Scientist: The target is a YdhG-like domain-containing protein: MDFSTSDKVNDFLSDIQSISSEQFDMVIAIRDIFLKANEELVEGIKYDGLVFNVSNILVGGIYTYKEHISIEFSNGANFIDTDSVLEGSGKKRRHLKIYESDDISQKNIAYFVNQAVNN

The starting binder is a nanobody, numbered sequentially along its chain: QVQLVESGGGMVQPGGSLRLSCAASGFLFSSYIMSWVRRAPGKGPEWVSTIYRYNGDTSYADSVKGRFTISRDNAKNTLYLQMNSLKPEDTALYYCTASRYPVFGGSTDGYDYWGQGTQVTVSS

Predicted complex (target, then binder):
């Protein structure tokens, strides 16, 4: 089943689908949030995560771990984050941890994704 | 059963080189993220390097960057570590590890499989 024009993205998504349907559904939902937020995004694979570039600049990514999914924002330190929900201690990179499907709406992922892909 | 067998360790003088190998069996090698972890005398485990599955991406601890090169041969089910410009502080027992999920932030927790290790000793 082809999800992407990238063979590496298809390999990644197919492997998650075979391991955990719950994680797969969450990854697809988050991927859709990214792709809908900016039509010029290019998806790819980096460090076994699904990553998104705008004009060859990495803006964010989705990483699957055994117990959660991490949404990474390359420049997340500069985001408006009134409730301080973004995690990370680096100069620029921040992330959100997603443990279940309800977290996708409850942690306002679309709000941060729009800041990542349109700034 | 799952086996990770390291080899290629030994004694070498400062500035020398060694190539470590890790022969894997009992699991689908190409589906695993592979790493090297070392344990120096009197110290806890320290992550050294990781090689990823889908893109051949690699990452290295700052202490070894530029001197060590990780690689894998999926056809031979073998992981490698080329170690150049060795220093006394590289003296350690080097473990081959495998994980199905990424191990975050250079952590040494979360590896599914470990080898028994191969000793590297760097001394005059």
């Amino acid at each position: 089943m082809d999800f992407s024009t990238s063979d590496k993205v298809n390999d990644f998504l197919s492997d998650i689908q075979s391991i955990s349907s719950e994680q797969f559904d969450m990854v697809i939902a988050i991927r859709d949030i990214f792709l809908k937020a900016n039509e010029e995004l290019v998806e790819g694979i980096k460090y076994d995560g699904l990553v998104f570039n705008v004009s060859n600049i990495l803006v964010g990514g989705i990483y699957t771990y055994k117990e959660h999914i991490s949404i990474e924002f390359s420049n997340g330190a500069n985001f408006i984050d009134t409730d301080s929900v973004l995690e990370g201690s680096g100069k620029k990179r921040r992330h959100l941890k997603i443990y279940e499907s309800d977290d996708i709406s409850q942690k306002n992922i679309a709000y941060f994704v729009n800041q990542a892909v349109n700034n | 059963q799952v086996q990770l067998v390291e080899s290629g360790g030994g004694m070498v003088q400062p500035g020398g080189s060694l190539r470590l190998s890790c022969a894997a069996s009992g699991f689908l090698f190409s589906s695993y993220i592979m790493s090297w972890v070392r344990r120096a005398p009197g110290k806890g485990p320290e992550w050294v390097s990781t090689i990823y599955r889908y893109n051949g991406d690699t990452s290295y601890a700052d202490s070894v960057k530029g001197r060590f090169t990780i690689s894998r041969d999926n056809a031979k089910n073998t992981l490698y570590l080329q170690m150049n410009s060795l220093k006394p502080e590289d003296t350690a027992l080097y473990y081959c590890t495998a994980s199905r999920y990424p191990v975050f932030g250079g952590s040494t927790d979360g590896y599914d499989y470990w080898g028994q290790g191969t000793q590297v000793t760097v001394s005059s």

Where do they meet?

Colleague: All structures and outcomes here are computed rather than measured, so real binding may differ. The nanobody's CDR2 loop gathers around target loop residues Y47 and D48. Binder Y52 rests against both, R53 forms a salt bridge with D48, and N55 and D57 hydrogen-bond to the target backbone. Binder Y54 lies against target I45, D48 and the helical residues D11, F12 and D15. In CDR3, R100 touches target I19, while Y101, P102 and F104 surround target Y65.

Scientist: Call the best design so far the template. Does a mutant with I33→D, Y52→W and N55→D improve on it?

Colleague: No, predicted binding declines sharply. The mutant has no reliable placement, so its contacts are unknown. Two new carboxylates near target D48 could be repelled, and tryptophan may be too bulky where binder Y52 sits, but no single swap can be blamed.

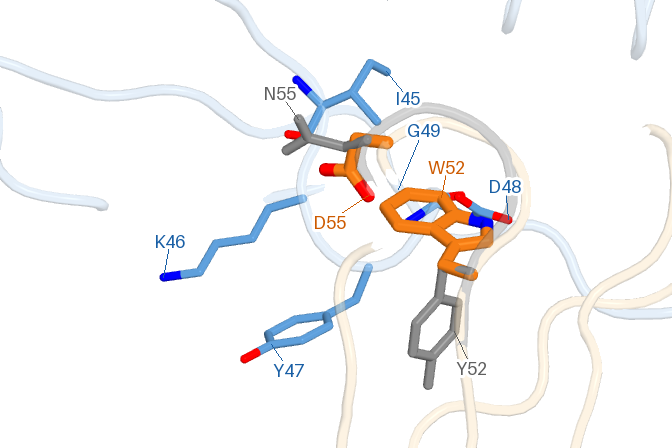
Y52→W and N55→D overlaid on the earlier pose near target I45, Y47 and D48, with old side chains gray, new ones orange and target residues blue. Throughout, dashed lines are the polar contacts of just the one model drawn; the discussion ignores those that don't recur across predictions.

Scientist: After R53→M, does binding go down?

Colleague: No, it is predicted to stay about level. Methionine gives up the salt bridge and packing with target D48 but keeps the backbone hydrogen bond. Binder D57 and P102 gain contacts while F104 loses one, so the salt bridge may be dispensable or compensated for. The template keeps arginine.

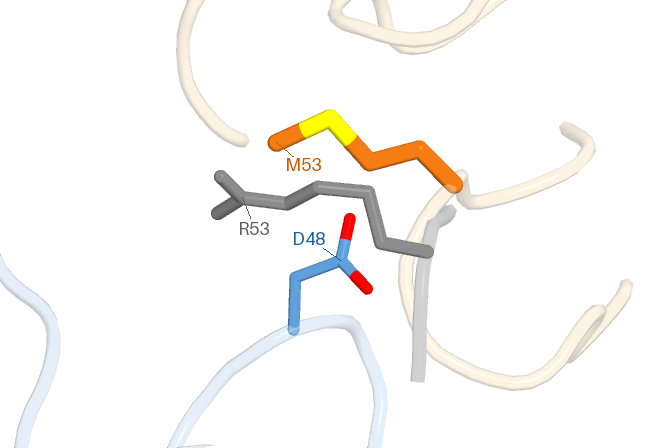
R53→M beside target D48.

Scientist: Is P102→L likely to be harmful?

Colleague: No, it is predicted to be beneficial. Proline at this CDR3 position contacts only target Y65, whereas leucine reaches Y63 too. The longer nonpolar side chain probably covers more of the aromatic surface on that strand. L102 enters the template.

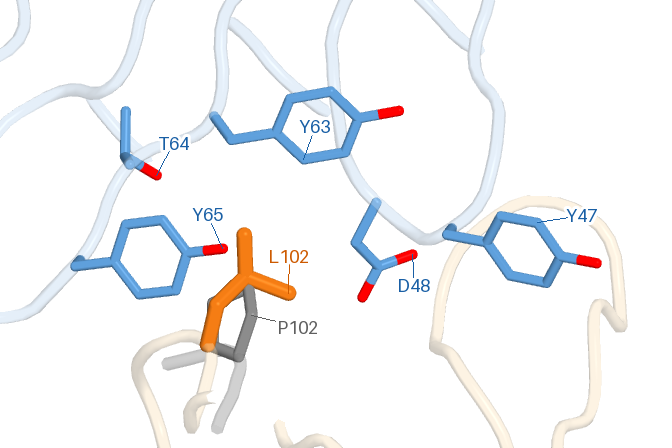
P102→L beside target Y63 and Y65.

Scientist: Do D57→E, Y101→F and F104→P leave affinity unchanged?

Colleague: No, modelled affinity increases. Binder E57 keeps the hydrogen bond to the target's Y47 backbone and lies against target K46, where aspartate has a salt bridge. Binder F101 still contacts target I19, Y65 and K66 without a hydroxyl, and P104 keeps target Y65 but leaves H68.

Binder L102 also gains packing and a backbone-to-backbone hydrogen bond with target T64. Proline may shape CDR3 to suit that strand, though the credit cannot be divided. All three swaps carry forward.

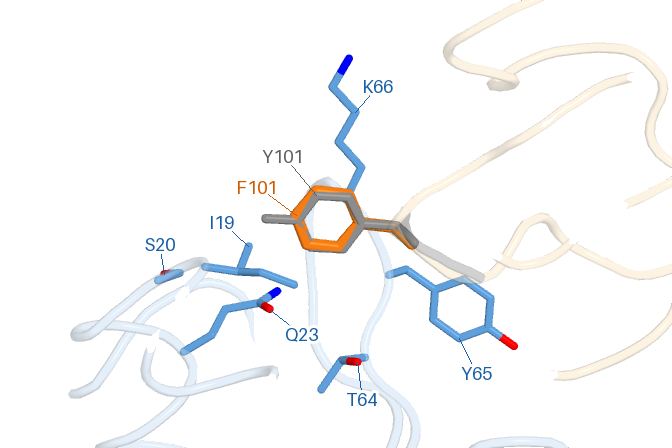
Y101→F among target I19, Y65 and K66.

Scientist: What is the verdict on R53→H, E57→F and L102→H: help, hindrance or neither?

Colleague: A major hindrance in the prediction. No convincing complex emerges. The swaps remove the arginine paired with target D48, the glutamate bonded to target Y47 and the leucine on the target's tyrosines, so disturbing both binder loops together may be too much.

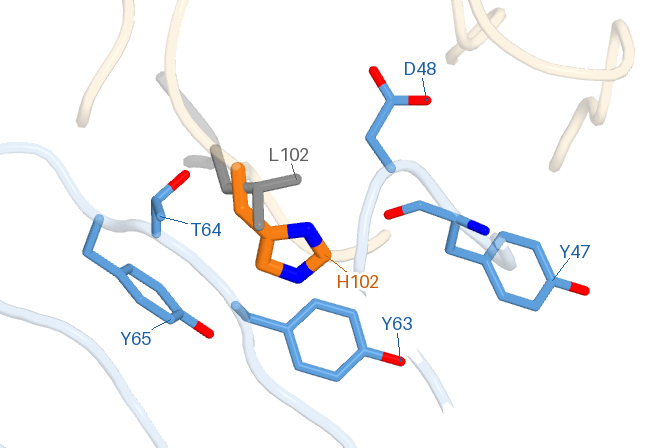
L102→H near target Y63, T64 and Y65.

Scientist: Does reverting with E57→D and L102→P improve binding?

Colleague: No, computed binding falls steeply. Binder D57 holds target Y47 but loses K46, and P102 loses target Y63 and T64. Proline has no backbone NH to donate and restricts the loop, which may explain the missing T64 hydrogen bond. Binder N55 and P104 also let go of target K8 and Y65, respectively.

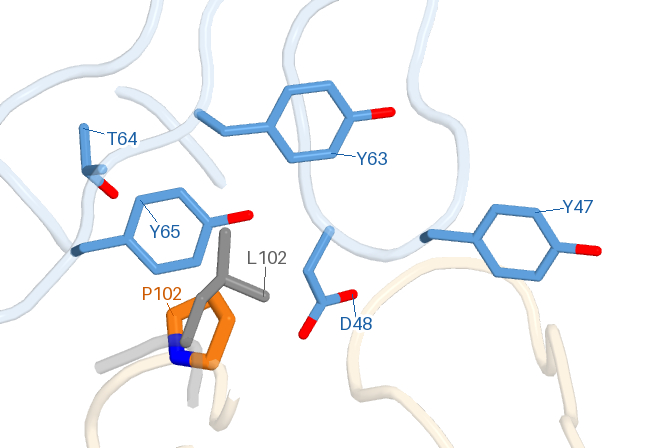
L102→P against target Y63, T64 and Y65.

Scientist: With S31→T, Y52→I and Y54→E, does binding drop?

Colleague: Yes, a large drop is predicted, and the binding position becomes uncertain. Binder S31 only grazes target D15, but the two tyrosines supply much of CDR2's packing. Glutamate at 54 would also face target D11, D15 and D48, so repulsion plausibly adds to the loss of the rings.

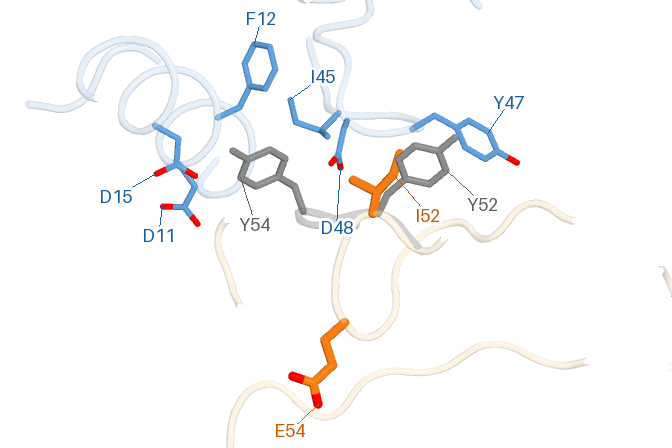
Y54→E and Y52→I overlaid on the earlier pose near target D11, D15, Y47 and D48.

Scientist: Are Y54→R, F101→L and L102→K likely to do harm?

Colleague: Yes, serious harm is expected. Binder R54 does form salt bridges with target D11, D15 and D48, and binder R53 and R100 pair with D15 too. But L101 loses target Y65 and K66, and K102 loses target T64 while bonding to the Y47 backbone. Exposed ion pairs compete with water and may not repay the lost grip on the strand.

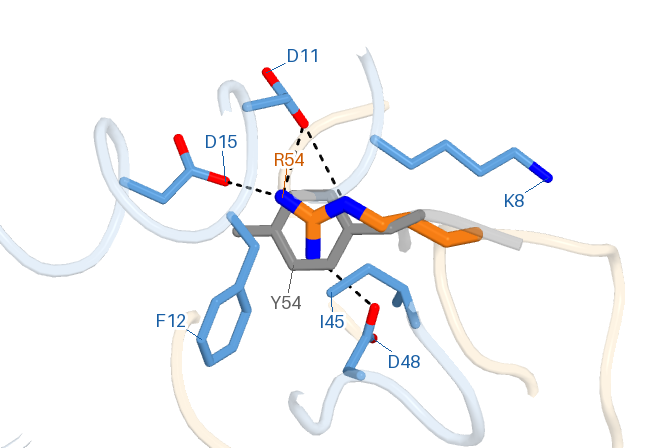
Y54→R among target D11, F12, D15 and D48.

Scientist: Does G105→P leave affinity intact?

Colleague: Yes, predicted affinity is essentially intact. Neither residue makes lasting contact with the target, and this part of CDR3 seems to tolerate a stiffer backbone without profiting from it. The template keeps glycine.

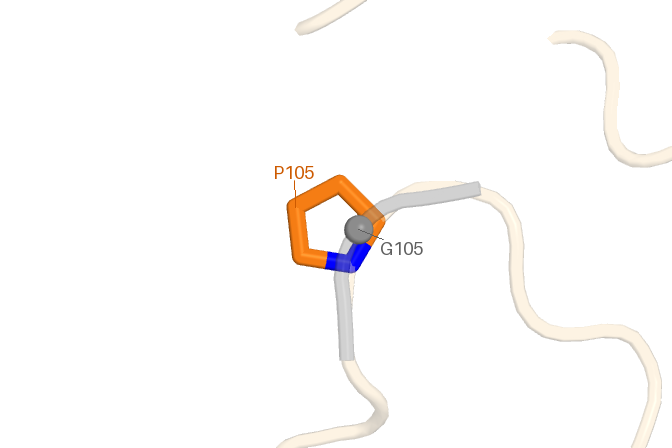
G105→P, with no target residue near enough to draw.

Scientist: Are Y52→S and Y54→K a help, a hindrance or neither?

Colleague: A large hindrance, as modelled. Binder S52 loses target Y47 and hardly reaches D48. Binder K54 trades the tyrosine's broad packing and hydrogen bonds for a salt bridge with target D11, and L102 stops packing against target T64. Charge appears to be a poor replacement for the surface those rings cover.

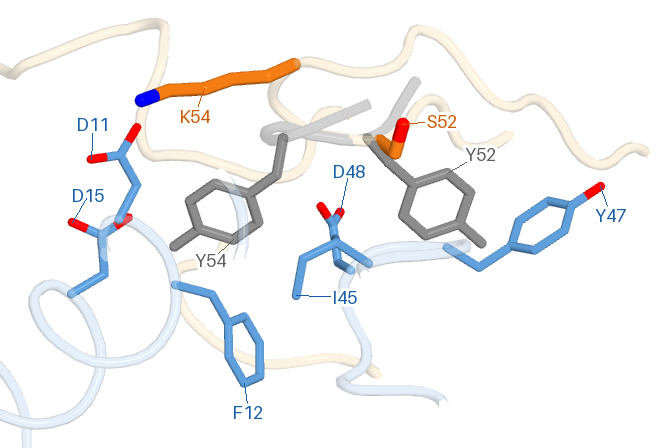
Y54→K and Y52→S near target D11, Y47 and D48.

Scientist: Does the mutant with L102→I and V103→A bind better than the template?

Colleague: No, predicted binding declines. Isoleucine keeps target Y63 and Y65 and adds D48, but loses T64 and its backbone bond. Binder Y54 also loses its backbone bond to target D48. Position 103 only brushes target Y65 either way, so isoleucine's branching next to the backbone is a plausible, unproven cause.

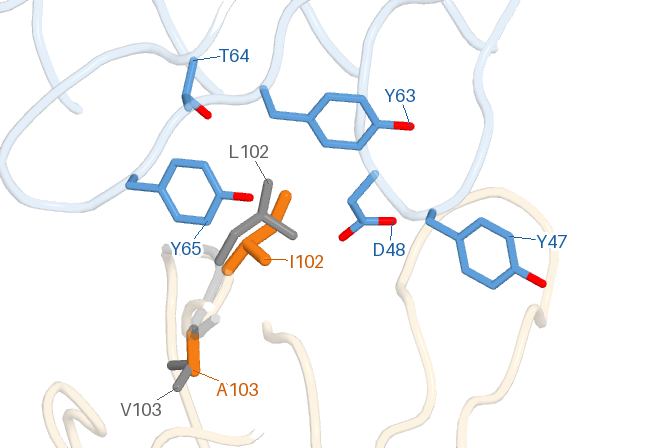
L102→I and V103→A beside target Y63, T64 and Y65.

Scientist: Does binding weaken after Y52→V, N55→S and L102→Q?

Colleague: Yes, it is predicted to weaken greatly. The shorter binder S55 loses asparagine's hydrogen bonds to target K8 and the I45 backbone, and binder Y54 comes away from I45. Binder V52 still contacts target Y47 and D48, while Q102 keeps leucine's contacts and adds hydrogen bonds. The visible losses are in CDR2, though all three swaps may contribute.

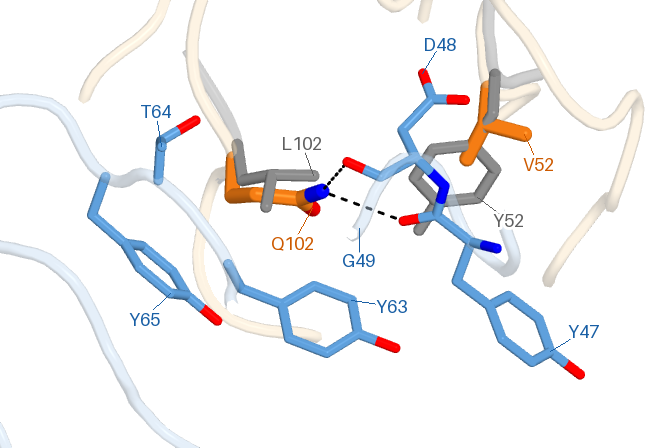
L102→Q and Y52→V near target Y47, D48, Y63 and Y65.

Scientist: Would E57→Q and P104→V be harmful?

Colleague: Yes, they are expected to be. Both positions keep their contacts, so these explain little; the visible loss is binder N55's hydrogen bond to target K8. Removing a negative charge near target K46, or loosening CDR3, could matter.

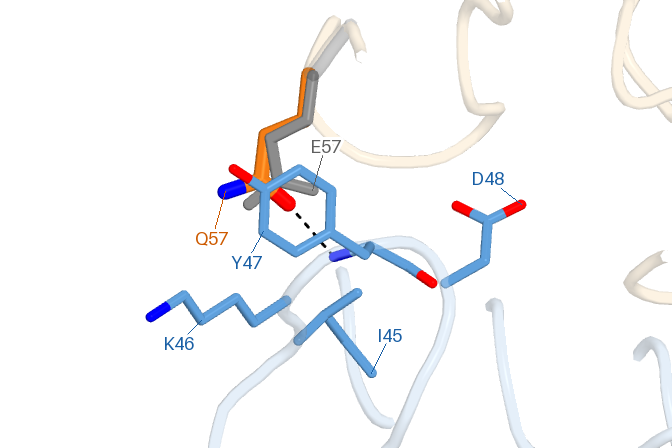
E57→Q beside target K46 and Y47.

Scientist: Is affinity preserved with Y54→G and L102→Q?

Colleague: No, computed affinity drops. Glycine keeps the backbone bond to target D48 but loses every contact the side chain makes. Binder Q102 again holds the strand and bonds to the backbone of target Y47 and D48, and binder R53 gains a salt bridge with target D15. These additions may only partly offset the missing ring.

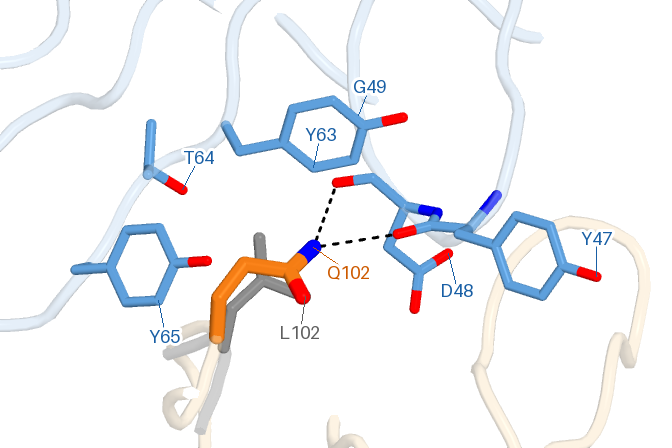
L102→Q among target Y47, D48, Y63 and T64.

Scientist: What is your verdict on Y52→R, F101→R and V103→I?

Colleague: A severe hindrance to predicted binding, with no dependable pose to inspect. Flexible, charged side chains replace the rings that rest on target Y47 and on target I19 and Y65. That seems a likelier cause than the mild change at binder 103, which scarcely meets the target.

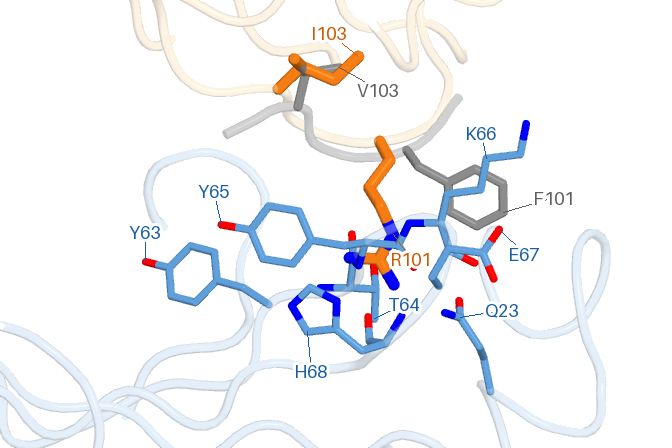
F101→R and V103→I overlaid on the earlier pose near target Q23, Y65 and K66.

Scientist: Do F29→V and S99→A improve binding?

Colleague: Yes, predicted binding improves. Neither position, in CDR1 and CDR3 respectively, has a stable target contact before or after, so the effect is probably indirect, through loop shape. Binder I33 now settles against target D48 and F101 against target T64, while Y54's backbone bond moves from target D48 to K8. Both swaps join the template.

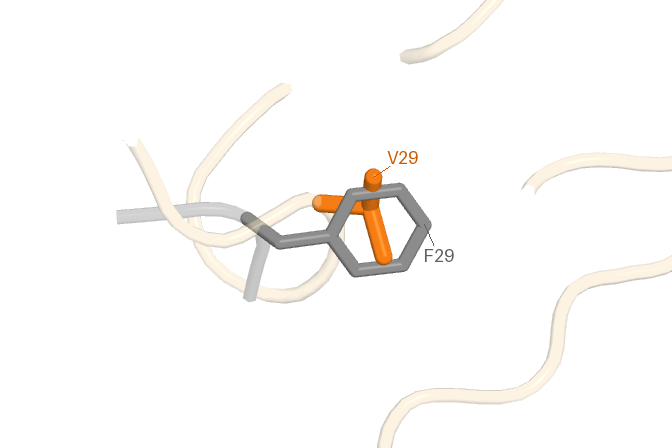
F29→V, with no target residue close enough to show.

Scientist: After I33→V and L102→R, does binding go down?

Colleague: Yes, it goes down in the prediction. The smaller binder V33 barely reaches target D48. Binder R102 stays on target Y63 and Y65 and hydrogen-bonds to Y65 and the Y47 backbone, but loses T64. Binder Y54 regains its backbone bond to target D48, yet the new polar contacts apparently fall short of the losses.

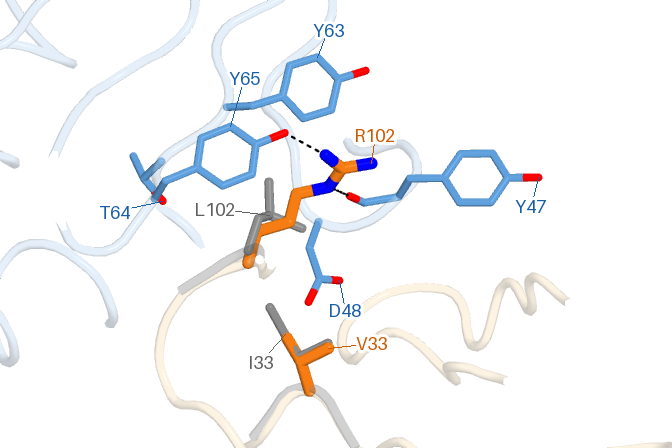
L102→R and I33→V near target D48, Y63, T64 and Y65.

Scientist: Which design is best overall?

Colleague: The one carrying F29→V, D57→E, S99→A, Y101→F, P102→L and F104→P. It is predicted to bind far better than the start, with a confidently modelled interface. Its sequence is: QVQLVESGGGMVQPGGSLRLSCAASGFLVSSYIMSWVRRAPGKGPEWVSTIYRYNGETSYADSVKGRFTISRDNAKNTLYLQMNSLKPEDTALYYCTAARFLVPGGSTDGYDYWGQGTQVTVSS

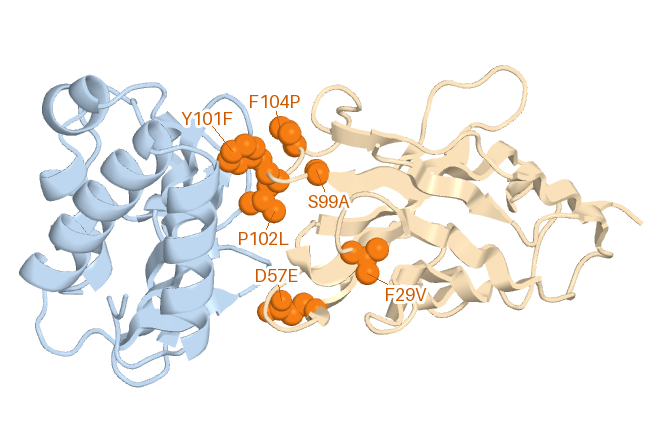
The final complex, with the target pale blue, the binder pale orange and side chains that differ from the start as orange spheres.

Scientist: What does this target want from a binder?

Colleague: The predictions favor a nonpolar CDR3 against the target strand from Y63 to Y65. Leucine at binder 102 has the clearest support, being the only swap that helps on its own. In the best design it covers both target tyrosines while its backbone pairs with T64. Binder F101 and P104 accompany it, with smaller residues at 29 and 99 away from the interface, though these are supported only in combination.

In CDR2, the predictions favor tyrosine at 52 against target Y47 and D48, and tyrosine at 54 between that loop and the target helix. They also favor asparagine at 55 and glutamate at 57, which reach the target backbone. Binder 53 tolerates methionine, and 105 tolerates proline.

They disfavor mutants that trade the aromatic rings for small or charged residues, add aspartates near target D48, or break the backbone pairing with target T64. Most of that evidence comes from combined swaps, but it suggests keeping close packing even where the target's acidic patch offers extra salt bridges.